A nanobody against a VapC45 PIN-like domain

The starting design is a 116-residue nanobody that rests against its target using both framework and CDR residues. The target is a VapC45 PIN-like domain-containing protein from Acetobacteraceae. Every structure and outcome here is a computed prediction, with no measured affinity behind it.

Target sequence: MKFILDENHPPVLARVLEPLAAINDHEAVSVRHLGLEGTKDVDLLHILANPVSKVVLITADKAMSRRRHEVAAIRDTGAVVVIGMKAWNQQPDILERARMLVWWWPTIVRCAENADRGSFLELPWSSSVGALKRWRA

Starting nanobody: EVQLVESGGGQVETGGSLRLSCQASGSTSRISLMAWFRQRPGKEREFVATIDVATGYATYGSSVKGRFTISRDNAKSTVYLQMNSLKPEDTAVYYCYADVGGRGSWGQGTQVTVSS

Predicted starting complex, target first:
């Protein structure tokens, strides 16, 4: 799988996750390192769509799951979207974001791997790791 | 360390066709994806088309799907954008993009002008 951290995540977070992703032959990249800041999430999904390797977008845009155009694009591209709850955008401390991403990372990977293409996964801001709430686009 | 040079821009009438080229040089073996973006006057840059280097899988923006075709010549490290049935709304600066080992590289752009 290819994990894409959206532009709200500092590029260093993708660098933290890259070696962890590689343990299971996955990739982690940053929208900022790709130079795709300001690209609409719909277009980002189409740019990164791949029939061979599932694309997993890690974002905090919860409205994406309710908008018909964005839901249709997720379905059409076969991406999986991990939506960080609002608290993820409210964390200014990069070390706290990194700690929480690493803490949840095995669960994020497992849930994304098992999710059908075109699924949403909710990522809470919590020290208690549990199953990600899931629904299809 | 990848340089991208666009060419083939120019002026064409509505309904006409143009073919853009983007030649990559430098560390081209690390390119995983190439794409075209455009910036229309007074608008934000928008996605046009992409091609995956390994698979040849192509995707398109909704406004150009069915009219534009992206293709690649692996031997020359060149990507093309065939633009058919051009409309005045296609008037923009067209930018080449490459994903080079998880880092983005941009060309300087080429102007396309579609007259009524």
């Amino acid at each position: 799988m290819k994990f894409i951290l959206d532009e709200n995540h500092p590029p260093v977070l993708a660098r933290v996750l890259e070696p962890l992703a590689a343990i299971n032959d996955h990739e982690a990249v940053s929208v900022r390192h790709l130079g795709l800041e300001g690209t609409k999430d719909v277009d980002l999904l189409h740019i990164l769509a791949n029939p061979v390797s599932k694309v997993v977008l890690i974002t905090a845009d919860k409205a994406m799951s309710r908008r018909r155009h964005e839901v249709a694009a997720i379905r059409d591209t076969g991406a999986v979207v991990v939506i960080g709850m609002k608290a993820w955008n409210q964390q200014p401390d990069i070390l706290e974001r990194a700690r929480m991403l690493v803490w949840w990372w095995p669960t994020i990977v497992r849930c994304a791997e098992n999710a059908d293409r075109g699924s949403f996964l909710e990522l809470p801001w919590s020290s208690s790791v549990g199953a990600l709430k899931r629904w299809r686009a | 360390e990848v340089q991208l040079v666009e060419s083939g821009g120019g002026q064409v009438e509505t309904g006409g066709s143009l073919r853009l080229s983007c030649q990559a040089s430098g560390s081209t073996s690390r390119i995983s994806l190439m794409a075209w973006f455009r910036q229309r006057p007074g608008k934000e840059r928008e996605f046009v088309a992409t091609i995956d280097v390994a698979t040849g899988y192509a995707t398109y923006g909704s406004s150009v799907k069915g009219r534009f075709t992206i293709s690649r010549d692996n031997a020359k490290s060149t990507v093309y954008l065939q633009m058919n049935s051009l409309k005045p709304e296609d008037t923009a600066v067209y930018y080449c993009y490459a994903d080079v080992g998880g880092r983005g590289s941009w060309g300087q752009g080429t102007q396309v002008t579609v007259s009524s």

Numbering runs sequentially along each chain and follows no antibody scheme. The binder's L33 (CDR1), T50 (CDR2) and framework F37 and F47 gather around I47, on a target helix. Binder T59 hydrogen bonds to the backbone of H46 on that helix, while D52, T55 and Y57 of CDR2 meet the target loop that follows, A49 to V52. From CDR3, Y97 lies against the target's L34 and L36, D99 forms a salt bridge with its K2, and G104 makes a backbone-to-backbone hydrogen bond with its H33. Each trial is compared with the baseline, the best design so far, which is initially this one.

1. G102R, in CDR3, leaves predicted binding about the same. The glycine only grazes the target's V29, H33 and L34. Arginine reaches target E18 and E27 and forms a salt bridge with E18, but the bridge from binder D99 to target K2 disappears. One charge pair seems to be traded for another, and the baseline stays.

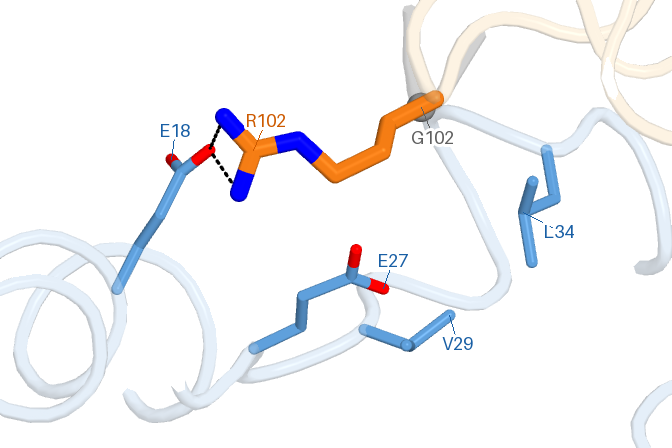
G102R near target E18, E27, V29 and L34, with the old side chain gray, the new one orange and target residues blue. Throughout, dashed lines are the polar contacts of just the one model drawn; the text goes by what most predictions agree on, which may be fewer bonds.

2. Y97I, in CDR3, is predicted to destabilize the complex severely. Tyrosine covers the target's L34 and L36 and hydrogen bonds to the L34 backbone. Isoleucine hardly reaches either leucine and has no side-chain donor. A new hydrogen bond from binder R45 to the backbone of target G35 does not compensate. Hydrophobic character alone appears insufficient here, and tyrosine stays.

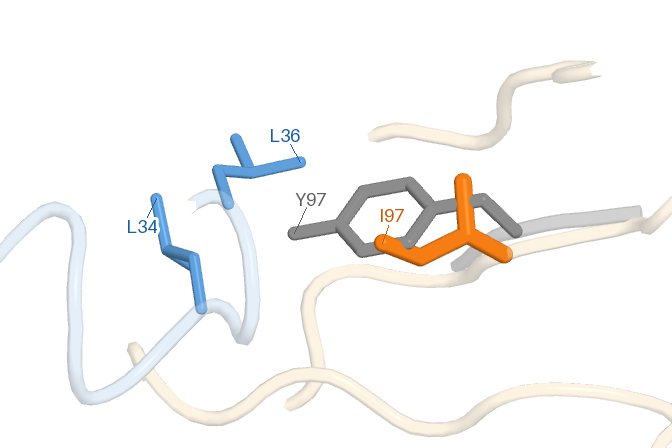
Y97I with target L34 and L36.

3. G102W is predicted to impair binding and is dropped. Tryptophan spreads over the target's K2, E27, V29 and L34, far more surface than glycine touches. However, binder D99 loses both its salt bridge to K2 and its contact with L34. The ring probably displaces a useful neighbor without supplying a replacement charge pair, as arginine does.

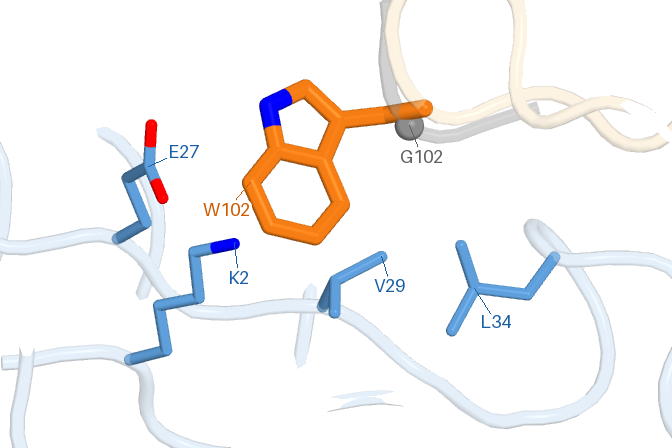
G102W among target K2, E27, V29 and L34.

4. With Y57L, in CDR2, the nanobody is predicted to bind more weakly. Tyrosine lies against both A49 and P51 in the target loop, whereas leucine keeps only P51. Aromatic rings sit well against proline, and the smaller side chain likely covers too little of this loop. The baseline keeps Y57.

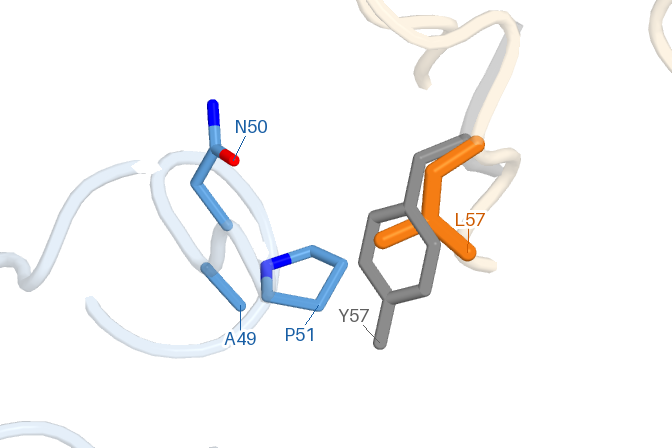
Y57L beside target A49, N50 and P51.

5. M34E, in the binder's CDR1, is essentially level with the baseline by the score. Neither methionine nor glutamate makes a lasting contact with the target, which may explain why so different a side chain matters so little. The mutation is not kept.

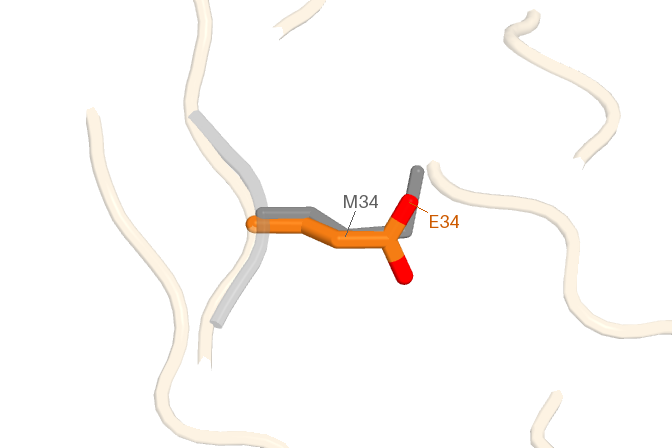
M34E, with no target residue close enough to be drawn.

6. T55I+Y57S+D99N is predicted to bind far worse. In the baseline, T55 touches target V52, Y57 covers target A49 and P51, and D99 pairs with target K2. The variant cannot be placed reliably, so its contacts are unknown. Losing a ring in CDR2 and a charge in CDR3 could weaken separate anchors at once, but no single mutation can be blamed. All are discarded.

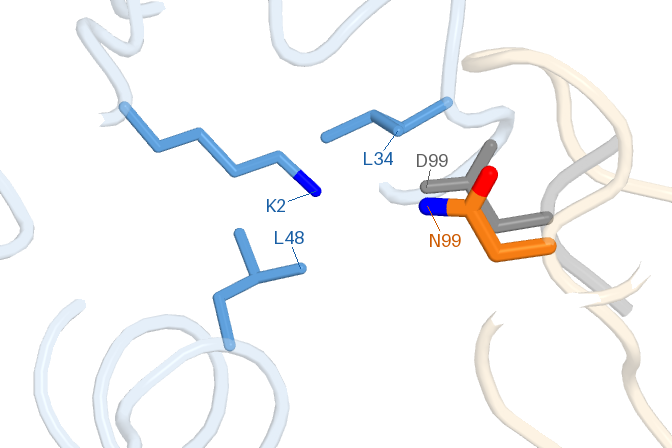
D99N with target K2, L34 and L48.

7. G104N, in CDR3, is inferior by the score. Asparagine still hydrogen bonds to the backbone of target H33 and adds contact with target L34 and G35, but glycine's backbone-to-backbone bond is gone. A side chain may keep the two main chains from approaching as closely, so the baseline retains glycine.

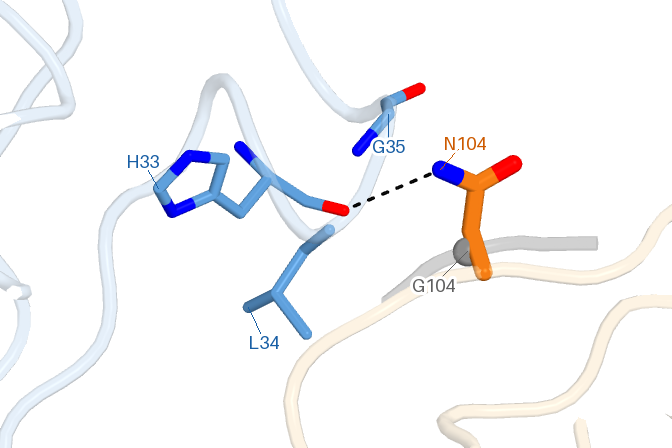
G104N against target H33, L34 and G35.

8. Y97W is predicted to stabilize the complex. Tryptophan preserves the hydrogen bond to the target's L34 backbone and the contacts with L34 and L36, and it extends to target I47. Elsewhere, binder L33 loses I47, and binder D52 loses its hydrogen bond to target N50. A broader ring that still carries a donor apparently outweighs these losses. Y97W enters the baseline.

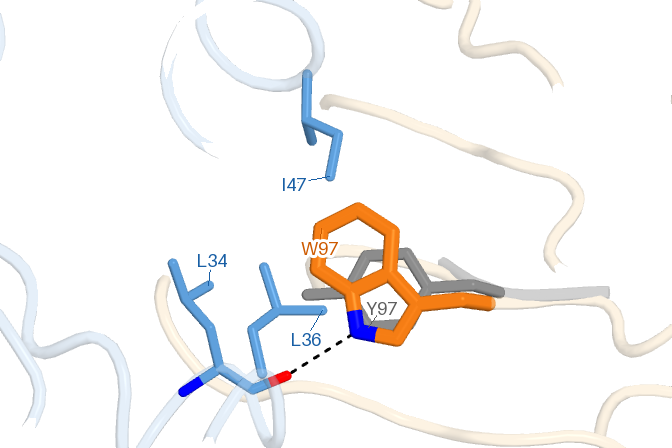
Y97W with target L34, L36 and I47.

9. D52L, in CDR2, is predicted to improve binding. In the current baseline the aspartate only brushes target N50, whereas leucine rests against it. Binder L33 regains target I47 as W97 gives it up. A carboxylate without a partner is costly to shield from water, so a nonpolar replacement plausibly suits this spot. The baseline now carries D52L+Y97W.

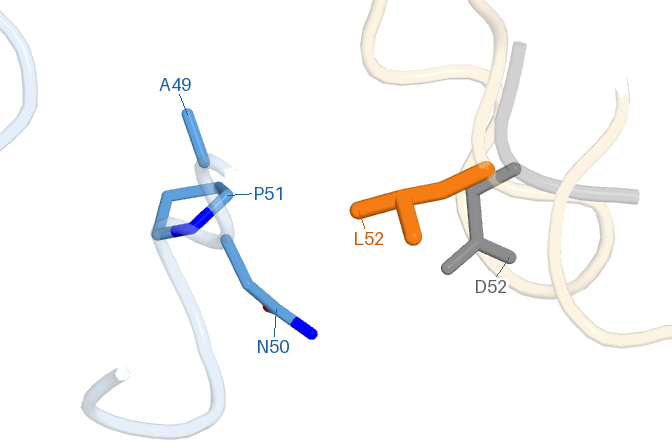
D52L beside target A49, N50 and P51.

10. T50M+T59S+G104E is far inferior by the score and is set aside. The baseline's T50 contacts target I47, T59 bonds to the backbone of target H46, and G104 pairs with the backbone of target H33. No dependable binding arrangement emerges for the variant. Losing the glycine is a reasonable suspect after trial 7, but the threonine mutations may contribute too.

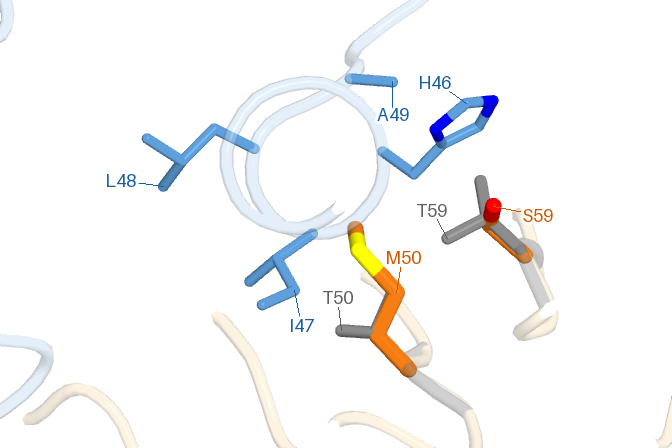
T50M and T59S near target H46, I47, L48 and A49, with the variant laid onto the earlier design's pose.

11. W97Y, which restores the original residue, is predicted to bind worse. Tyrosine keeps the hydrogen bond to the target's L34 backbone and the contact with L36, but it no longer lies snugly against L34. The comparison agrees with trial 8, now with L52 present, and suggests that the larger ring covers this leucine patch better. W97 stays.

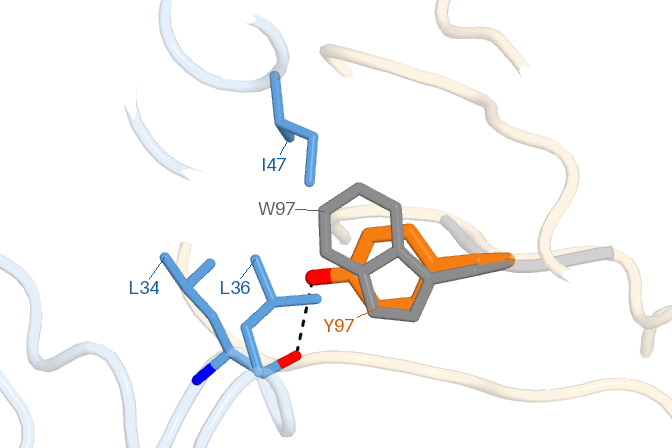
W97Y with target L34, L36 and I47.

12. Y57M+G102V+G104V is predicted to impair binding greatly. Methionine keeps the target's A49 and P51, V102 reaches its E18 and V29, and V104 touches its L34 but loses the backbone bond to H33. Binder L52 and G101 gain contacts with target P51 and K2, respectively. Against that, binder F47 leaves target D43, T59 loses its bond to H46, and W97 loses its nonpolar contact with L34. Such scattered losses suggest that the whole nanobody shifts, though the cause is not isolated. The baseline is unchanged.

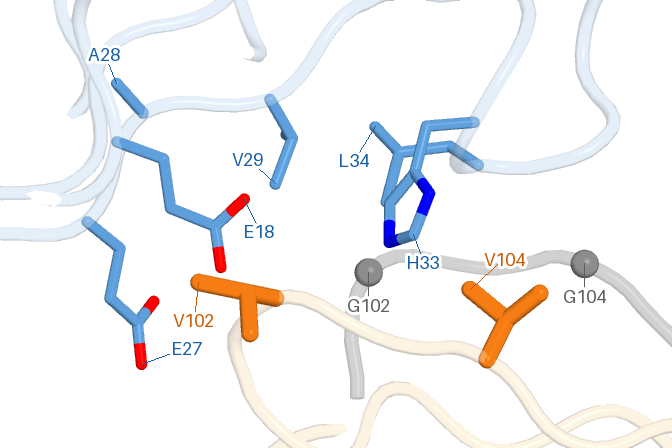
G102V and G104V near target E18, E27, A28, V29, H33 and L34.

13. With G104L, the design is predicted to bind much more weakly. Leucine contacts the target's L34 and G35, but the backbone bond to H33 is lost, as is a hydrogen bond from binder W106 to the G35 backbone. Binder R103 moves away from the like-charged target R15, yet that relief is evidently too little. As with asparagine, added side-chain contact seems a poor exchange for close backbone pairing. G104 stays.

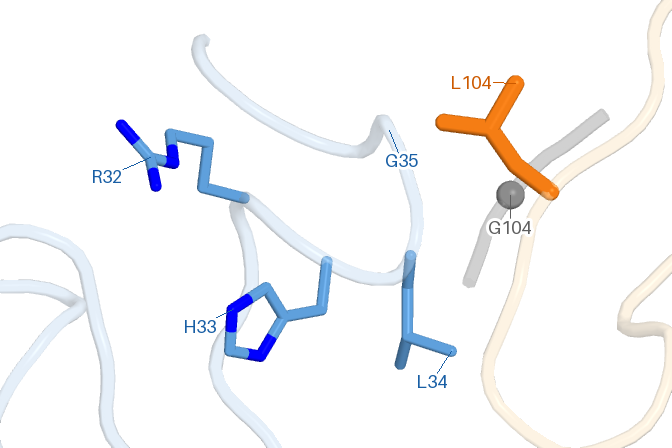
G104L against target R32, H33, L34 and G35.

14. L52M+Y57E+G102S is predicted to destabilize the complex. Methionine makes only marginal contact with target N50, glutamate keeps target P51 but loses A49, and serine touches target V29. Binder T59 loses its bond to the target's H46 backbone, while binder R45 gains one to the backbone of target E37. The looser grip of CDR2 may account for the decline, but the mutations are not separated, and none is kept.

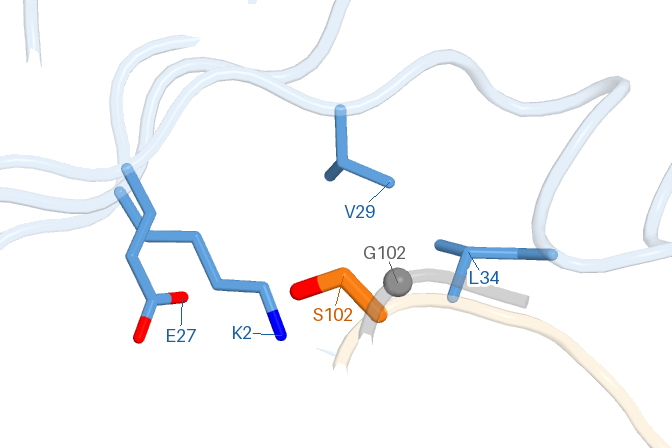
G102S near target K2, E27, V29 and L34.

15. L33P, in the binder's CDR1, makes no clear difference to predicted binding. Proline scarcely reaches target I47, which leucine contacts, but binder W97 picks up I47 instead. The neighbors seem able to substitute for one another in covering this isoleucine. The baseline keeps L33.

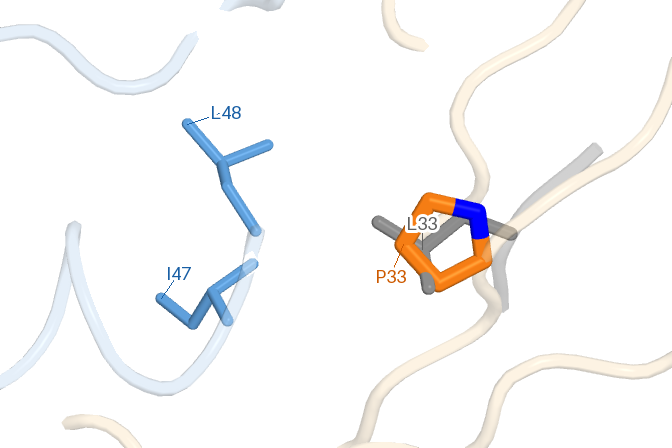
L33P near target I47 and L48.

16. Y57V+W97I+D99W is predicted to bind far worse. It removes the ring over the target's A49 and P51, the ring and donor at its L34, and the charge that pairs with its K2. The modelled placement is too uncertain to give new contacts. Isoleucine at 97 is already very unfavorable in trial 2, although its share here is unknown. The variant is dropped.

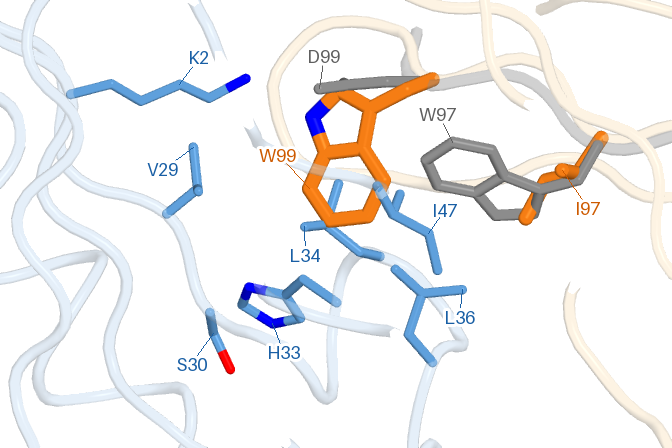
D99W and W97I near target K2, V29, S30, H33, L34, L36 and I47, with the variant laid onto the earlier design's pose.

17. L33Y+G102R+R103Y is predicted to bind more tightly and becomes the baseline. Y33 keeps target I47, adds L48 and hydrogen bonds to the L48 backbone. R102 forms a salt bridge with target E18 and a hydrogen bond from its own backbone to target R15, although its charge lies near that arginine. Y103 only skims target H33 and L34, but it removes the like-charge pairing between binder R103 and R15. Binder T50 gains a bond to the target's I47 backbone, W97 regains I47, and the D99 bridge to K2 survives. G102R alone is neutral in trial 1, on an earlier baseline, so credit belongs to the combination.

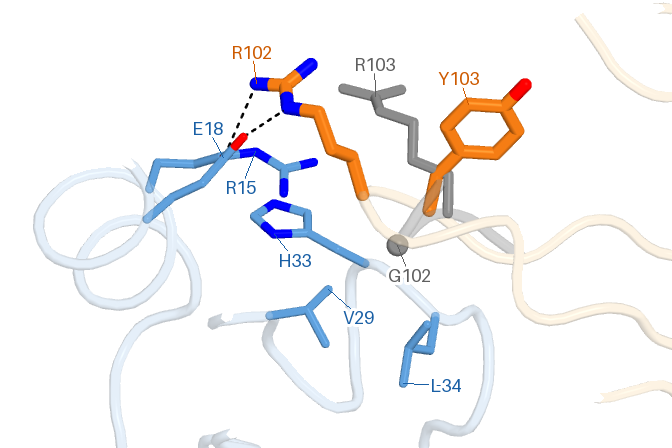
G102R and R103Y near target R15, E18, V29, H33 and L34.

The best design overall is that of trial 17, which carries L33Y+D52L+Y97W+G102R+R103Y. It is predicted to bind far better than the starting nanobody, and its interface is modelled with confidence.

Final nanobody: EVQLVESGGGQVETGGSLRLSCQASGSTSRISYMAWFRQRPGKEREFVATILVATGYATYGSSVKGRFTISRDNAKSTVYLQMNSLKPEDTAVYYCWADVGRYGSWGQGTQVTVSS

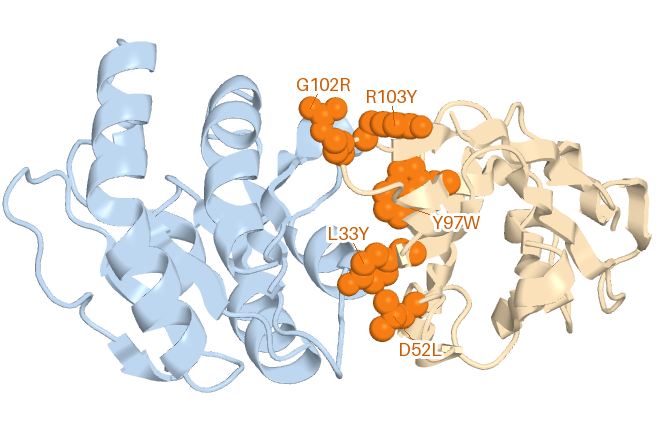
The whole final complex, with the target pale blue, the binder pale orange and the side chains that differ from the start as orange spheres.

The predictions favor a binder that covers the target's nonpolar L34, L36 and I47 while hydrogen bonding to the nearby backbone. Binder position 97 needs a large aromatic side chain with a donor, with tryptophan preferred to tyrosine. Glycine is favored at 104, where it pairs with the backbone of target H33. Binder F37, F47, T50 and T59 complete the grip on the target's H46 and I47 region, though none is tested alone. Along the adjoining target loop, leucine is preferred to aspartate at binder position 52, and tyrosine to leucine at 57.

At the charged edge, the favored arrangement keeps binder D99 on target K2 and adds R102 on target E18. That arginine and the tyrosines at 33 and 103 are supported only as a set. The predictions argue against isoleucine at 97, side chains at 104, a bulky ring at 102, and any added contact that costs the existing backbone hydrogen bonds.